# Fitting a Nanobody to a ParE-like Toxin Domain

The nanobody studied here covers an acidic helical face and a neighboring N-terminal strand of its target, a ParE-like toxin domain protein from a type II toxin-antitoxin system of Pseudomonadota. All structures and binding effects below are computed predictions and should not be taken as experimental results.

Target sequence: MKPNYKPPFSRFVKKAHKPLQLAIEDAVEEICENPEIGEAKVGDLTGIWVYKFKFNRQEYLVAYRPPTPVETEQGAKVELLIIDFYQVGSHENFYDELKRYLRAEG

Starting nanobody: QVQLVESGGGLVRTGGSLRLSCAASGSVGRILYTKWYRQAPGLQREWIATIFSRGKKTYASSVEGRFTGSRENEETVYLYLNNLEPEDTAVYYCEVLLFRTGEDYWGQGTQVTVSS

This is the structural model for those sequences.
């Protein structure tokens, strides 16, 4: 599957120091190989999944949108499917910032 | 500026082998993955392999067991094509995706021709 980085995700990655960038890269690879590795969210975040990883004893979250069930029914083309990556960061204010972004995106 | 060059294509007999190369030059930065595709005349482009920077590899069922990808270094990936058949005749393309930006780059392709 192919990642598509949304602005909040890209901004965080560009500002992160290199060891954290490598940890985020590992998370992106895991999600691209298995989009169901994260937790599906509900309510205001329906359709969004969150994957958690630890780096230097701190928990980081990755918010992403996997392909829909209709898109995945074309299994012969699974490597062409797109995963939207919305945000990465530590837990503090993560969900409030994510919800603000999604509302502004429409 | 990033430039991506495929090489190693050519004419080979059925049962033969080739090694394709995908080389990135310029200020590349960290690559998330290199993917290989092929396009035969009159057909749609087909994904055939993914080589992640951390070493995970996946293959299309049409080539699994015959084709092997490997990363030589941060800038160069090889695709080993073994037990080639006439049906493998195509232009082979690589795609590189940069981790930091999510930008992708494509080469111009390298021709592989398998004769009987």
């Amino acid at each position: 599957m192919k990642p598509n980085y949304k602005p909040p995700f890209s901004r965080f990655v560009k500002k992160a120091h290199k060891p954290l960038q490598l940890a985020i890269e590992d998370a992106v690879e895991e999600i691209c190989e298995n989009p169901e590795i994260g937790e599906a969210k509900v309510g205001d975040l329906t359709g969004i999944w969150v994957y958690k990883f630890k780096f230097n004893r701190q928990e980081y979250l990755v918010a992403y949108r996997p392909p829909t069930p209709v898109e995945t029914e074309q299994g012969a083309k699974v490597e062409l499917l797109i995963i939207d990556f919305y945000q990465v960061g530590s837990h503090e204010n993560f969900y409030d910032e994510l919800k603000r972004y999604l509302r502004a995106e429409g | 500026q990033v430039q991506l060059v495929e090489s190693g294509g050519g004419l080979v007999r059925t049962g033969g082998s080739l090694r394709l190369s995908c080389a990135a030059s310029g200020s590349v930065g960290r690559i998330l993955y290199t993917k290989w595709y092929r396009q035969a005349p009159g057909l749609q482009r087909e994904w055939i392999a993914t080589i992640f920077s951390r070493g995970k590899k996946t293959y299309a069922s049409s080539v699994e067991g015959r084709f092997t990808g490997s990363r030589e270094n941060e800038e160069t990936v090889y695709l080993y094509l073994n037990n080639l058949e006439p049906e493998d005749t195509a232009v082979y393309y690589c795609e590189v995706l940069l981790f930091r930006t999510g930008e992708d780059y494509w080469g111009q392709g390298t021709q592989v021709t398998v004769s009987s």

Numbering is sequential along each chain rather than by an antibody scheme. Initially, binder Arg30 and Arg54 form salt bridges with target Glu25 and Asp26 on the helix. Binder CDR3 meets the strand, where Phe99 makes a backbone hydrogen bond to target Tyr5. Each candidate is compared with the working design, the best sequence so far.

## 1. Glu95Asp

Glu95Asp, in CDR3, is predicted to be a neutral change. The shorter side chain loses the salt bridge to target Lys2, suggesting that this pairing contributes little. Glu95 stays.

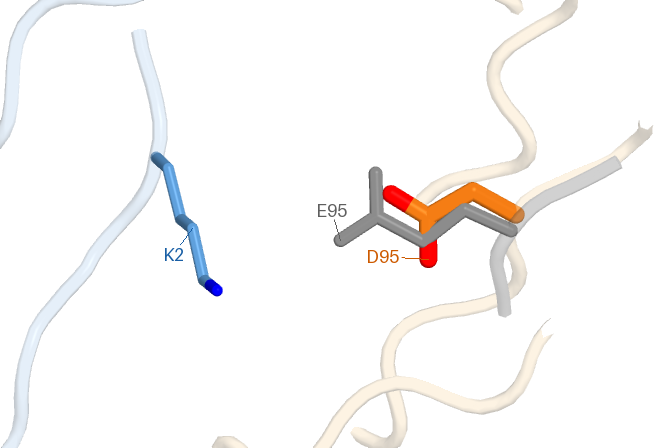
Glu95Asp beside target Lys2, with the old side chain gray, the new one orange and the target's residues blue. Only one of the repeated predictions is pictured each time, with dashes for its possible hydrogen bonds; the text counts only contacts that most of the models share.

## 2. Thr50Ile

Thr50Ile, in CDR2, is expected to make the binder inferior to the working design. Threonine hydrogen-bonds to target Glu79, which isoleucine's side chain cannot do. The candidate has no reliable pose, so this explanation is tentative.

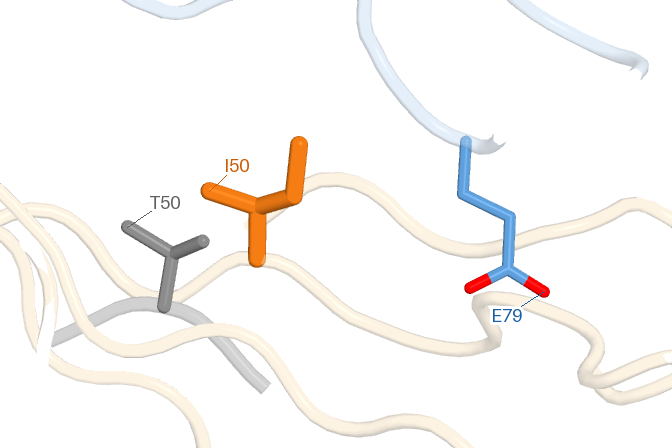
Thr50Ile beside target Glu79.

## 3. Phe52Ile

Under Phe52Ile, in CDR2, predicted binding is strongly disfavored. The ring rests against target Glu29 and Glu33, whereas the isoleucine variant cannot be placed with confidence. A branched side chain may replace that flat surface poorly.

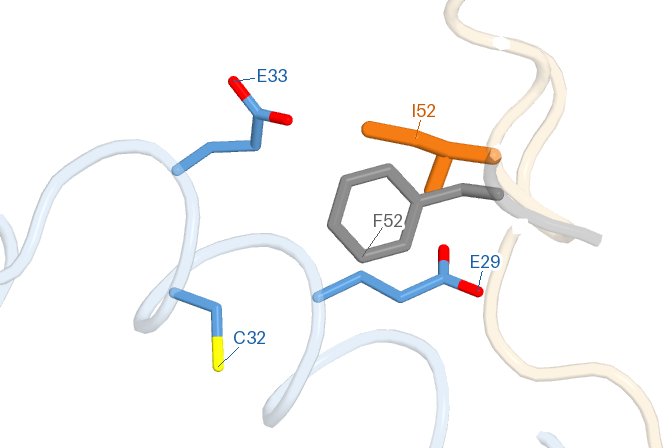
Phe52Ile with target Glu29, Cys32 and Glu33.

## 4. Gly102Phe

Gly102Phe, in CDR3, is modelled as affinity-lowering. Glycine only grazes target Tyr5. Phenylalanine lies against target Asn4 and Tyr5, but binder Phe99 loses its backbone hydrogen bond to the latter, perhaps because the added ring crowds the strand.

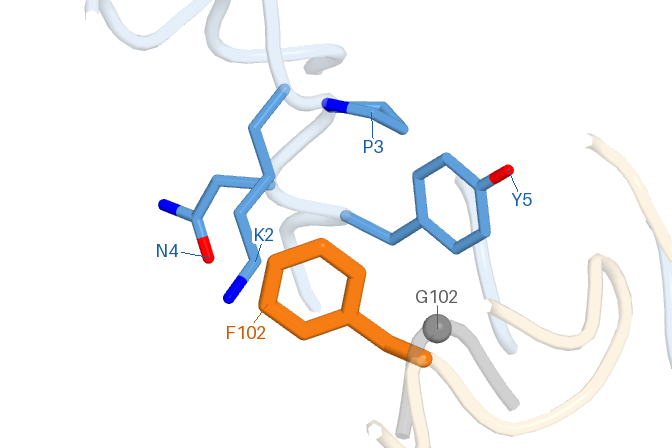
Gly102Phe along target Lys2 through Tyr5.

## 5. Lys56His

Lys56His, in CDR2, is neutral for predicted binding. Both side chains touch target Glu33, so a full positive charge seems unnecessary here. Lys56 stays.

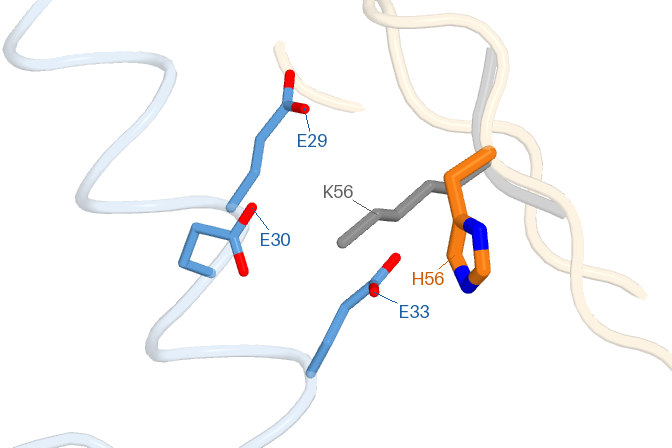
Lys56His with target Glu29, Glu30 and Glu33.

## 6. Arg54His

With Arg54His, in CDR2, predicted affinity falls. Arginine forms a salt bridge with target Asp26, which the shorter, mostly uncharged histidine probably cannot sustain. No dependable pose is available to check this.

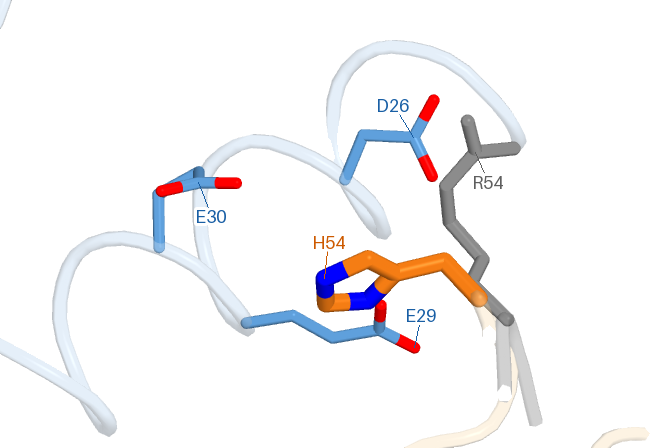
Arg54His with target Asp26, Glu29 and Glu30.

## 7. Phe99Leu

Phe99Leu is predicted to give a better binder. Phenylalanine contacts target Val13, Gln21, Ile24 and Glu25. Leucine sits against target Glu25 and Glu29 and keeps the backbone bond to Tyr5.

Meanwhile, CDR1 trades some packing, and its Arg30 gains salt bridges to target Asp26 and Glu29. The smaller residue may let the binder settle better against the acidic helix. This candidate becomes the working design.

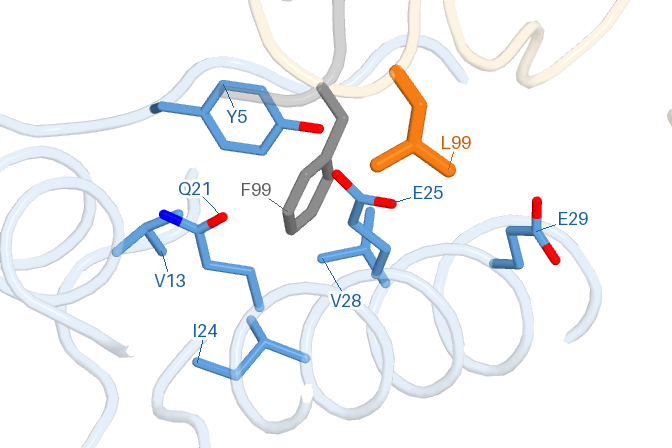
Phe99Leu with target Tyr5, Val13, Gln21, Ile24, Glu25 and Glu29.

## 8. Tyr33Arg and Leu99Asp

Together, Tyr33Arg and Leu99Asp are expected to make the binder far inferior to the working design. Tyr33, in CDR1, only brushes target Met1 and Lys2, while Leu99 lies against two target glutamates. Aspartate could be repelled there, but the new pose is uncertain and neither substitution is tested alone.

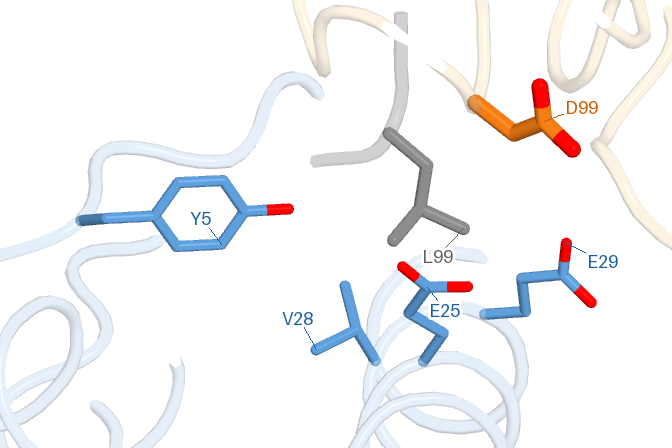
Leu99Asp, laid onto the earlier design's pose, with target Tyr5, Glu25, Val28 and Glu29.

## 9. Phe52Ile

When Phe52Ile is made alongside Leu99, predicted binding is again strongly disfavored. The ring now covers target Cys32 and Glu33, and its replacement once more leaves no trustworthy pose. Hydrophobicity alone appears insufficient here.

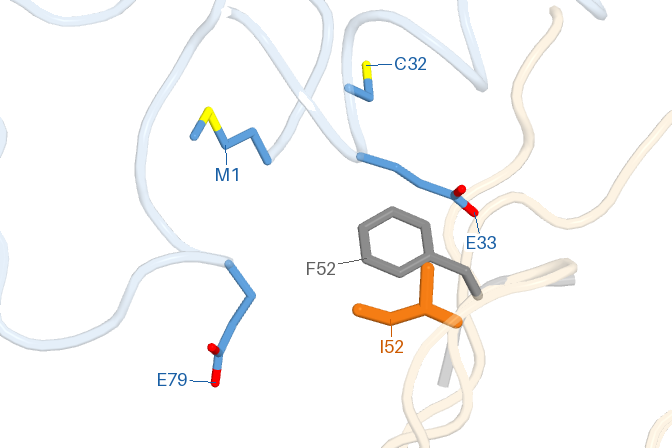
Phe52Ile with target Met1, Cys32, Glu33 and Glu79.

## 10. Arg100Ala

Arg100Ala, in CDR3, is computed to lower affinity. Arginine's hydrogen bond to target Gln21 gives way to a backbone bond to target Ser10. The binder shifts, and its Arg30 loses the salt bridges to target Asp26 and Glu29. Arg100 may therefore help position the whole interface.

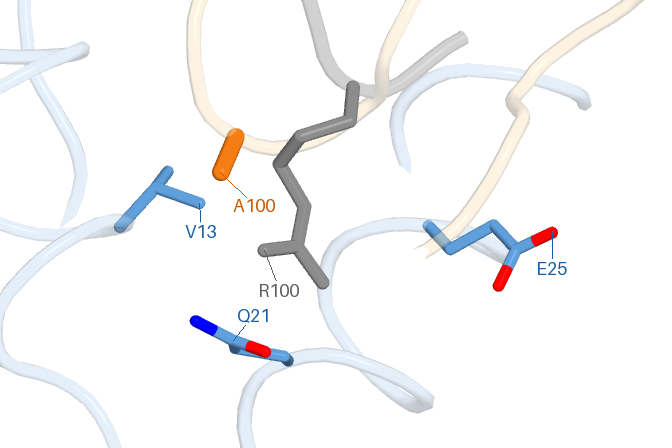
Arg100Ala with target Val13, Gln21 and Glu25.

## 11. Leu99Tyr

Leu99Tyr is highly unfavorable for predicted binding. Tyrosine keeps leucine's contacts and adds a hydrogen bond to target Glu29, but that glutamate loses its salt bridge with binder Arg30. The bulky ring may disturb its neighbors more than the new bond can repay.

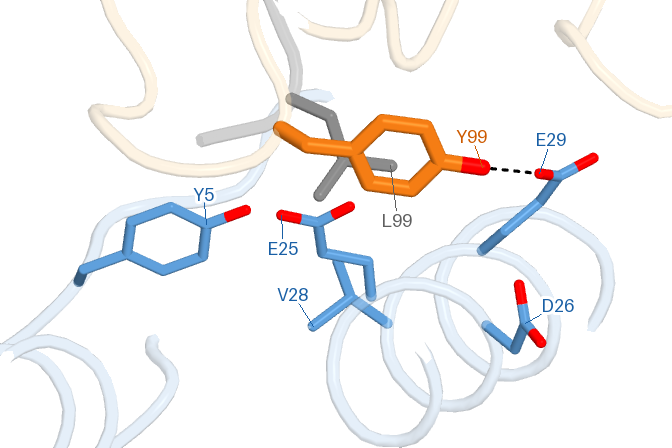
Leu99Tyr with target Tyr5, Glu25 and Glu29.

## 12. Gly102Ala

With Gly102Ala, predicted affinity rises. Glycine scarcely reaches the strand, whereas alanine nestles against target Pro3 and Tyr5. Its methyl group plausibly fills a small gap and may also stiffen the loop. Ala102 joins the working design.

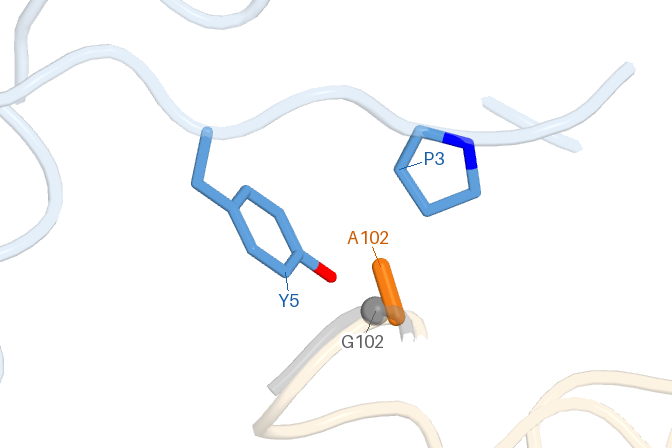
Gly102Ala with target Pro3 and Tyr5.

## 13. Leu99Gly

Leu99Gly is predicted to change binding little. Side-chain contact with target Glu25 and Glu29 disappears, but the backbone bond to Tyr5 survives. Leucine's earlier advantage may thus owe more to removing a ring than to its own packing. Leu99 stays.

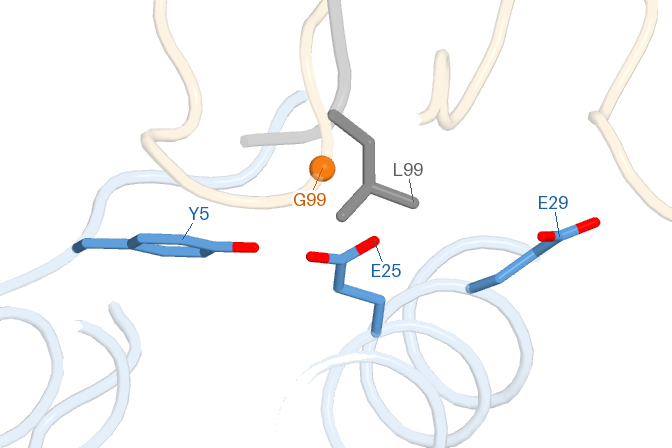
Leu99Gly with target Tyr5, Glu25 and Glu29.

## 14. Leu32Tyr and Ser53Arg

Leu32Tyr in CDR1 and Ser53Arg in CDR2 are together expected to make the binder superior to the working design. Tyrosine retains leucine's contacts with target Pro3, Glu29 and Cys32. Serine hardly meets target Glu29, while arginine lies along it and forms a salt bridge.

Binder Arg54 also gains a salt bridge to target Glu33, although binder Phe52 loses its packing against the helix. Better charge pairing is a plausible explanation, but neither substitution can be credited alone. Both are carried forward.

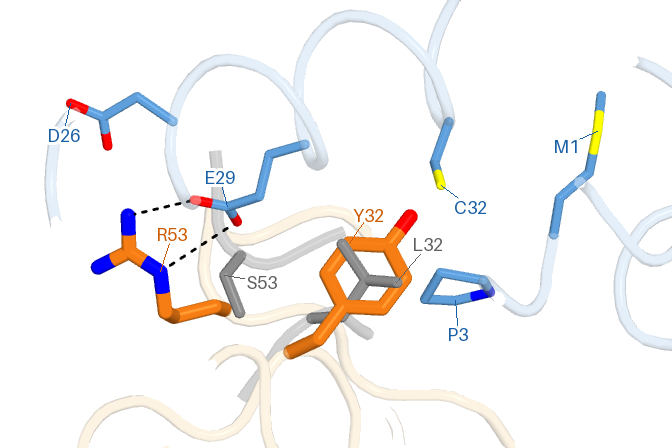
Leu32Tyr and Ser53Arg with target Pro3, Asp26, Glu29 and Cys32.

## 15. Thr58Ile

Under Thr58Ile, in CDR2, predicted binding is essentially unaffected. Threonine skims target Glu79 and isoleucine makes no lasting contact, consistent with a peripheral position. Thr58 stays.

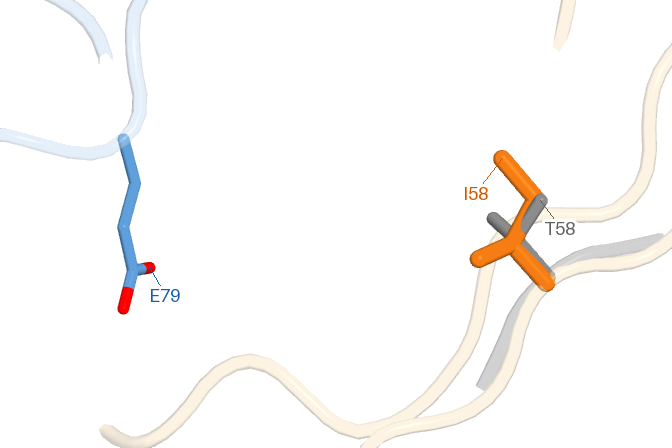
Thr58Ile beside target Glu79.

## 16. Leu99His and Ala102Gly

The combination of Leu99His and Ala102Gly is modelled as sharply affinity-lowering. Histidine keeps leucine's contacts and, like tyrosine, adds a hydrogen bond to target Glu29. Glycine gives up the packing against target Pro3 and Tyr5, and binder Arg100 loses hold of target Gln21. Both the added ring and the missing methyl group may contribute.

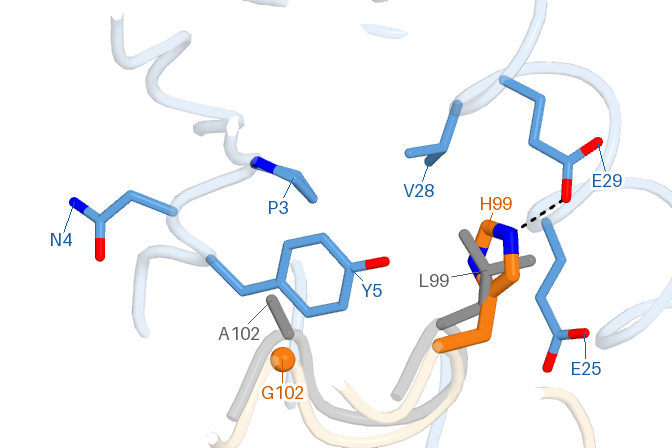
Leu99His and Ala102Gly with target Pro3, Tyr5, Glu25, Val28 and Glu29.

## 17. Tyr32Phe

Tyr32Phe is neutral for predicted binding. Either ring contacts target Pro3, Glu29 and Cys32, so the hydroxyl appears dispensable. Tyr32 stays.

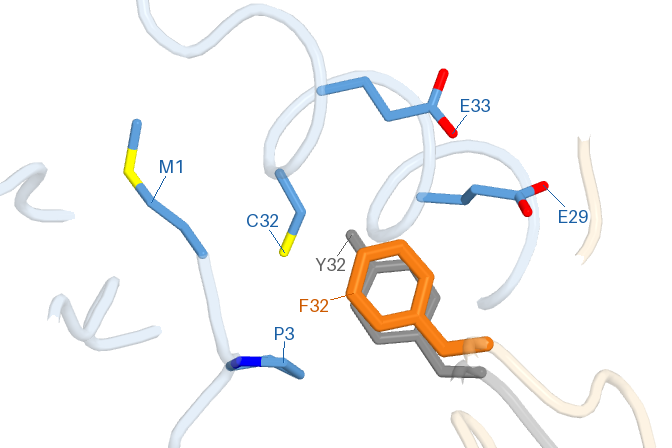
Tyr32Phe with target Pro3, Glu29 and Cys32.

## 18. Ala102Phe

With Ala102Phe, predicted affinity falls steeply. Phenylalanine touches target Tyr5 but loses Pro3, and binder Arg30 and Trp47 lose their packing against target Leu22 and Lys77, respectively. The ring again seems too large for this site.

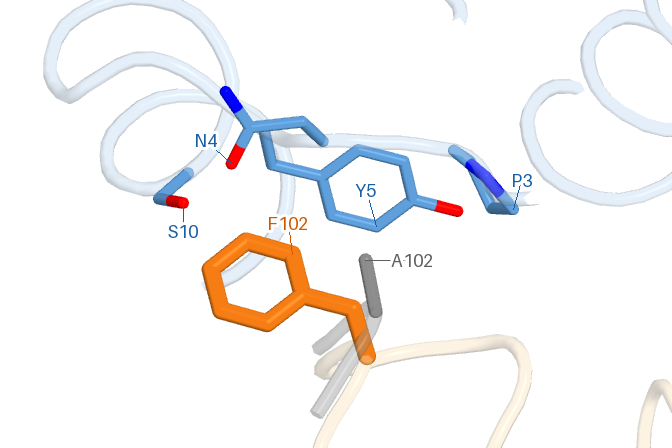
Ala102Phe with target Pro3, Asn4, Tyr5 and Ser10.

## What the target asks of a binder

The best design is candidate 14, which carries Leu32Tyr, Ser53Arg, Phe99Leu and Gly102Ala. It is predicted to bind far better than the starting nanobody, and its interface is modelled with confidence.

Final nanobody: QVQLVESGGGLVRTGGSLRLSCAASGSVGRIYYTKWYRQAPGLQREWIATIFRRGKKTYASSVEGRFTGSRENEETVYLYLNNLEPEDTAVYYCEVLLLRTAEDYWGQGTQVTVSS

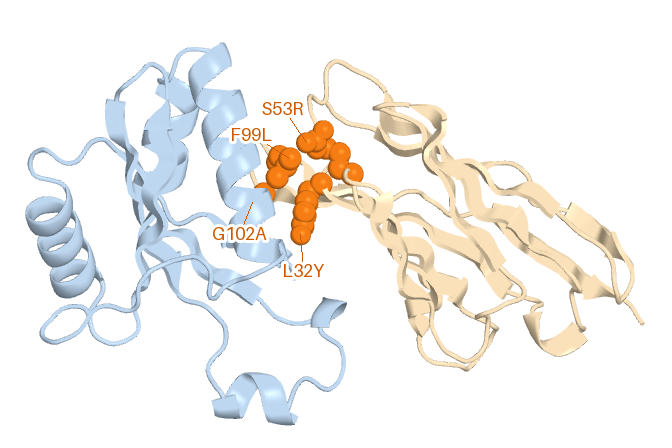
The final complex, with the target pale blue, the binder pale orange and side chains that differ from the start as orange spheres.

Along the helix, the predictions favor long, positively charged side chains. Binder arginines 30, 53, 54 and 100 collectively pair with target Glu25, Asp26, Glu29, Glu30 and Glu33. At binder position 32, tyrosine and phenylalanine span helix and strand about equally well.

Along the strand, they favor a close fit with little bulk. Binder Ala102 rests against target Pro3 and Tyr5, while binder Leu97 and Asp104 engage target Lys2. Binder position 99 supplies a backbone hydrogen bond and accepts leucine or glycine. Elsewhere, binder Lys35 and Trp47 hold target Glu79.

The predictions also favor keeping binder Thr50 and Phe52 over isoleucine, although neither is a main contact in the final complex. They weigh against shortening and neutralizing Arg54 or Arg100, against a large side chain at position 102, and against aromatic rings, and possibly negative charge, at position 99.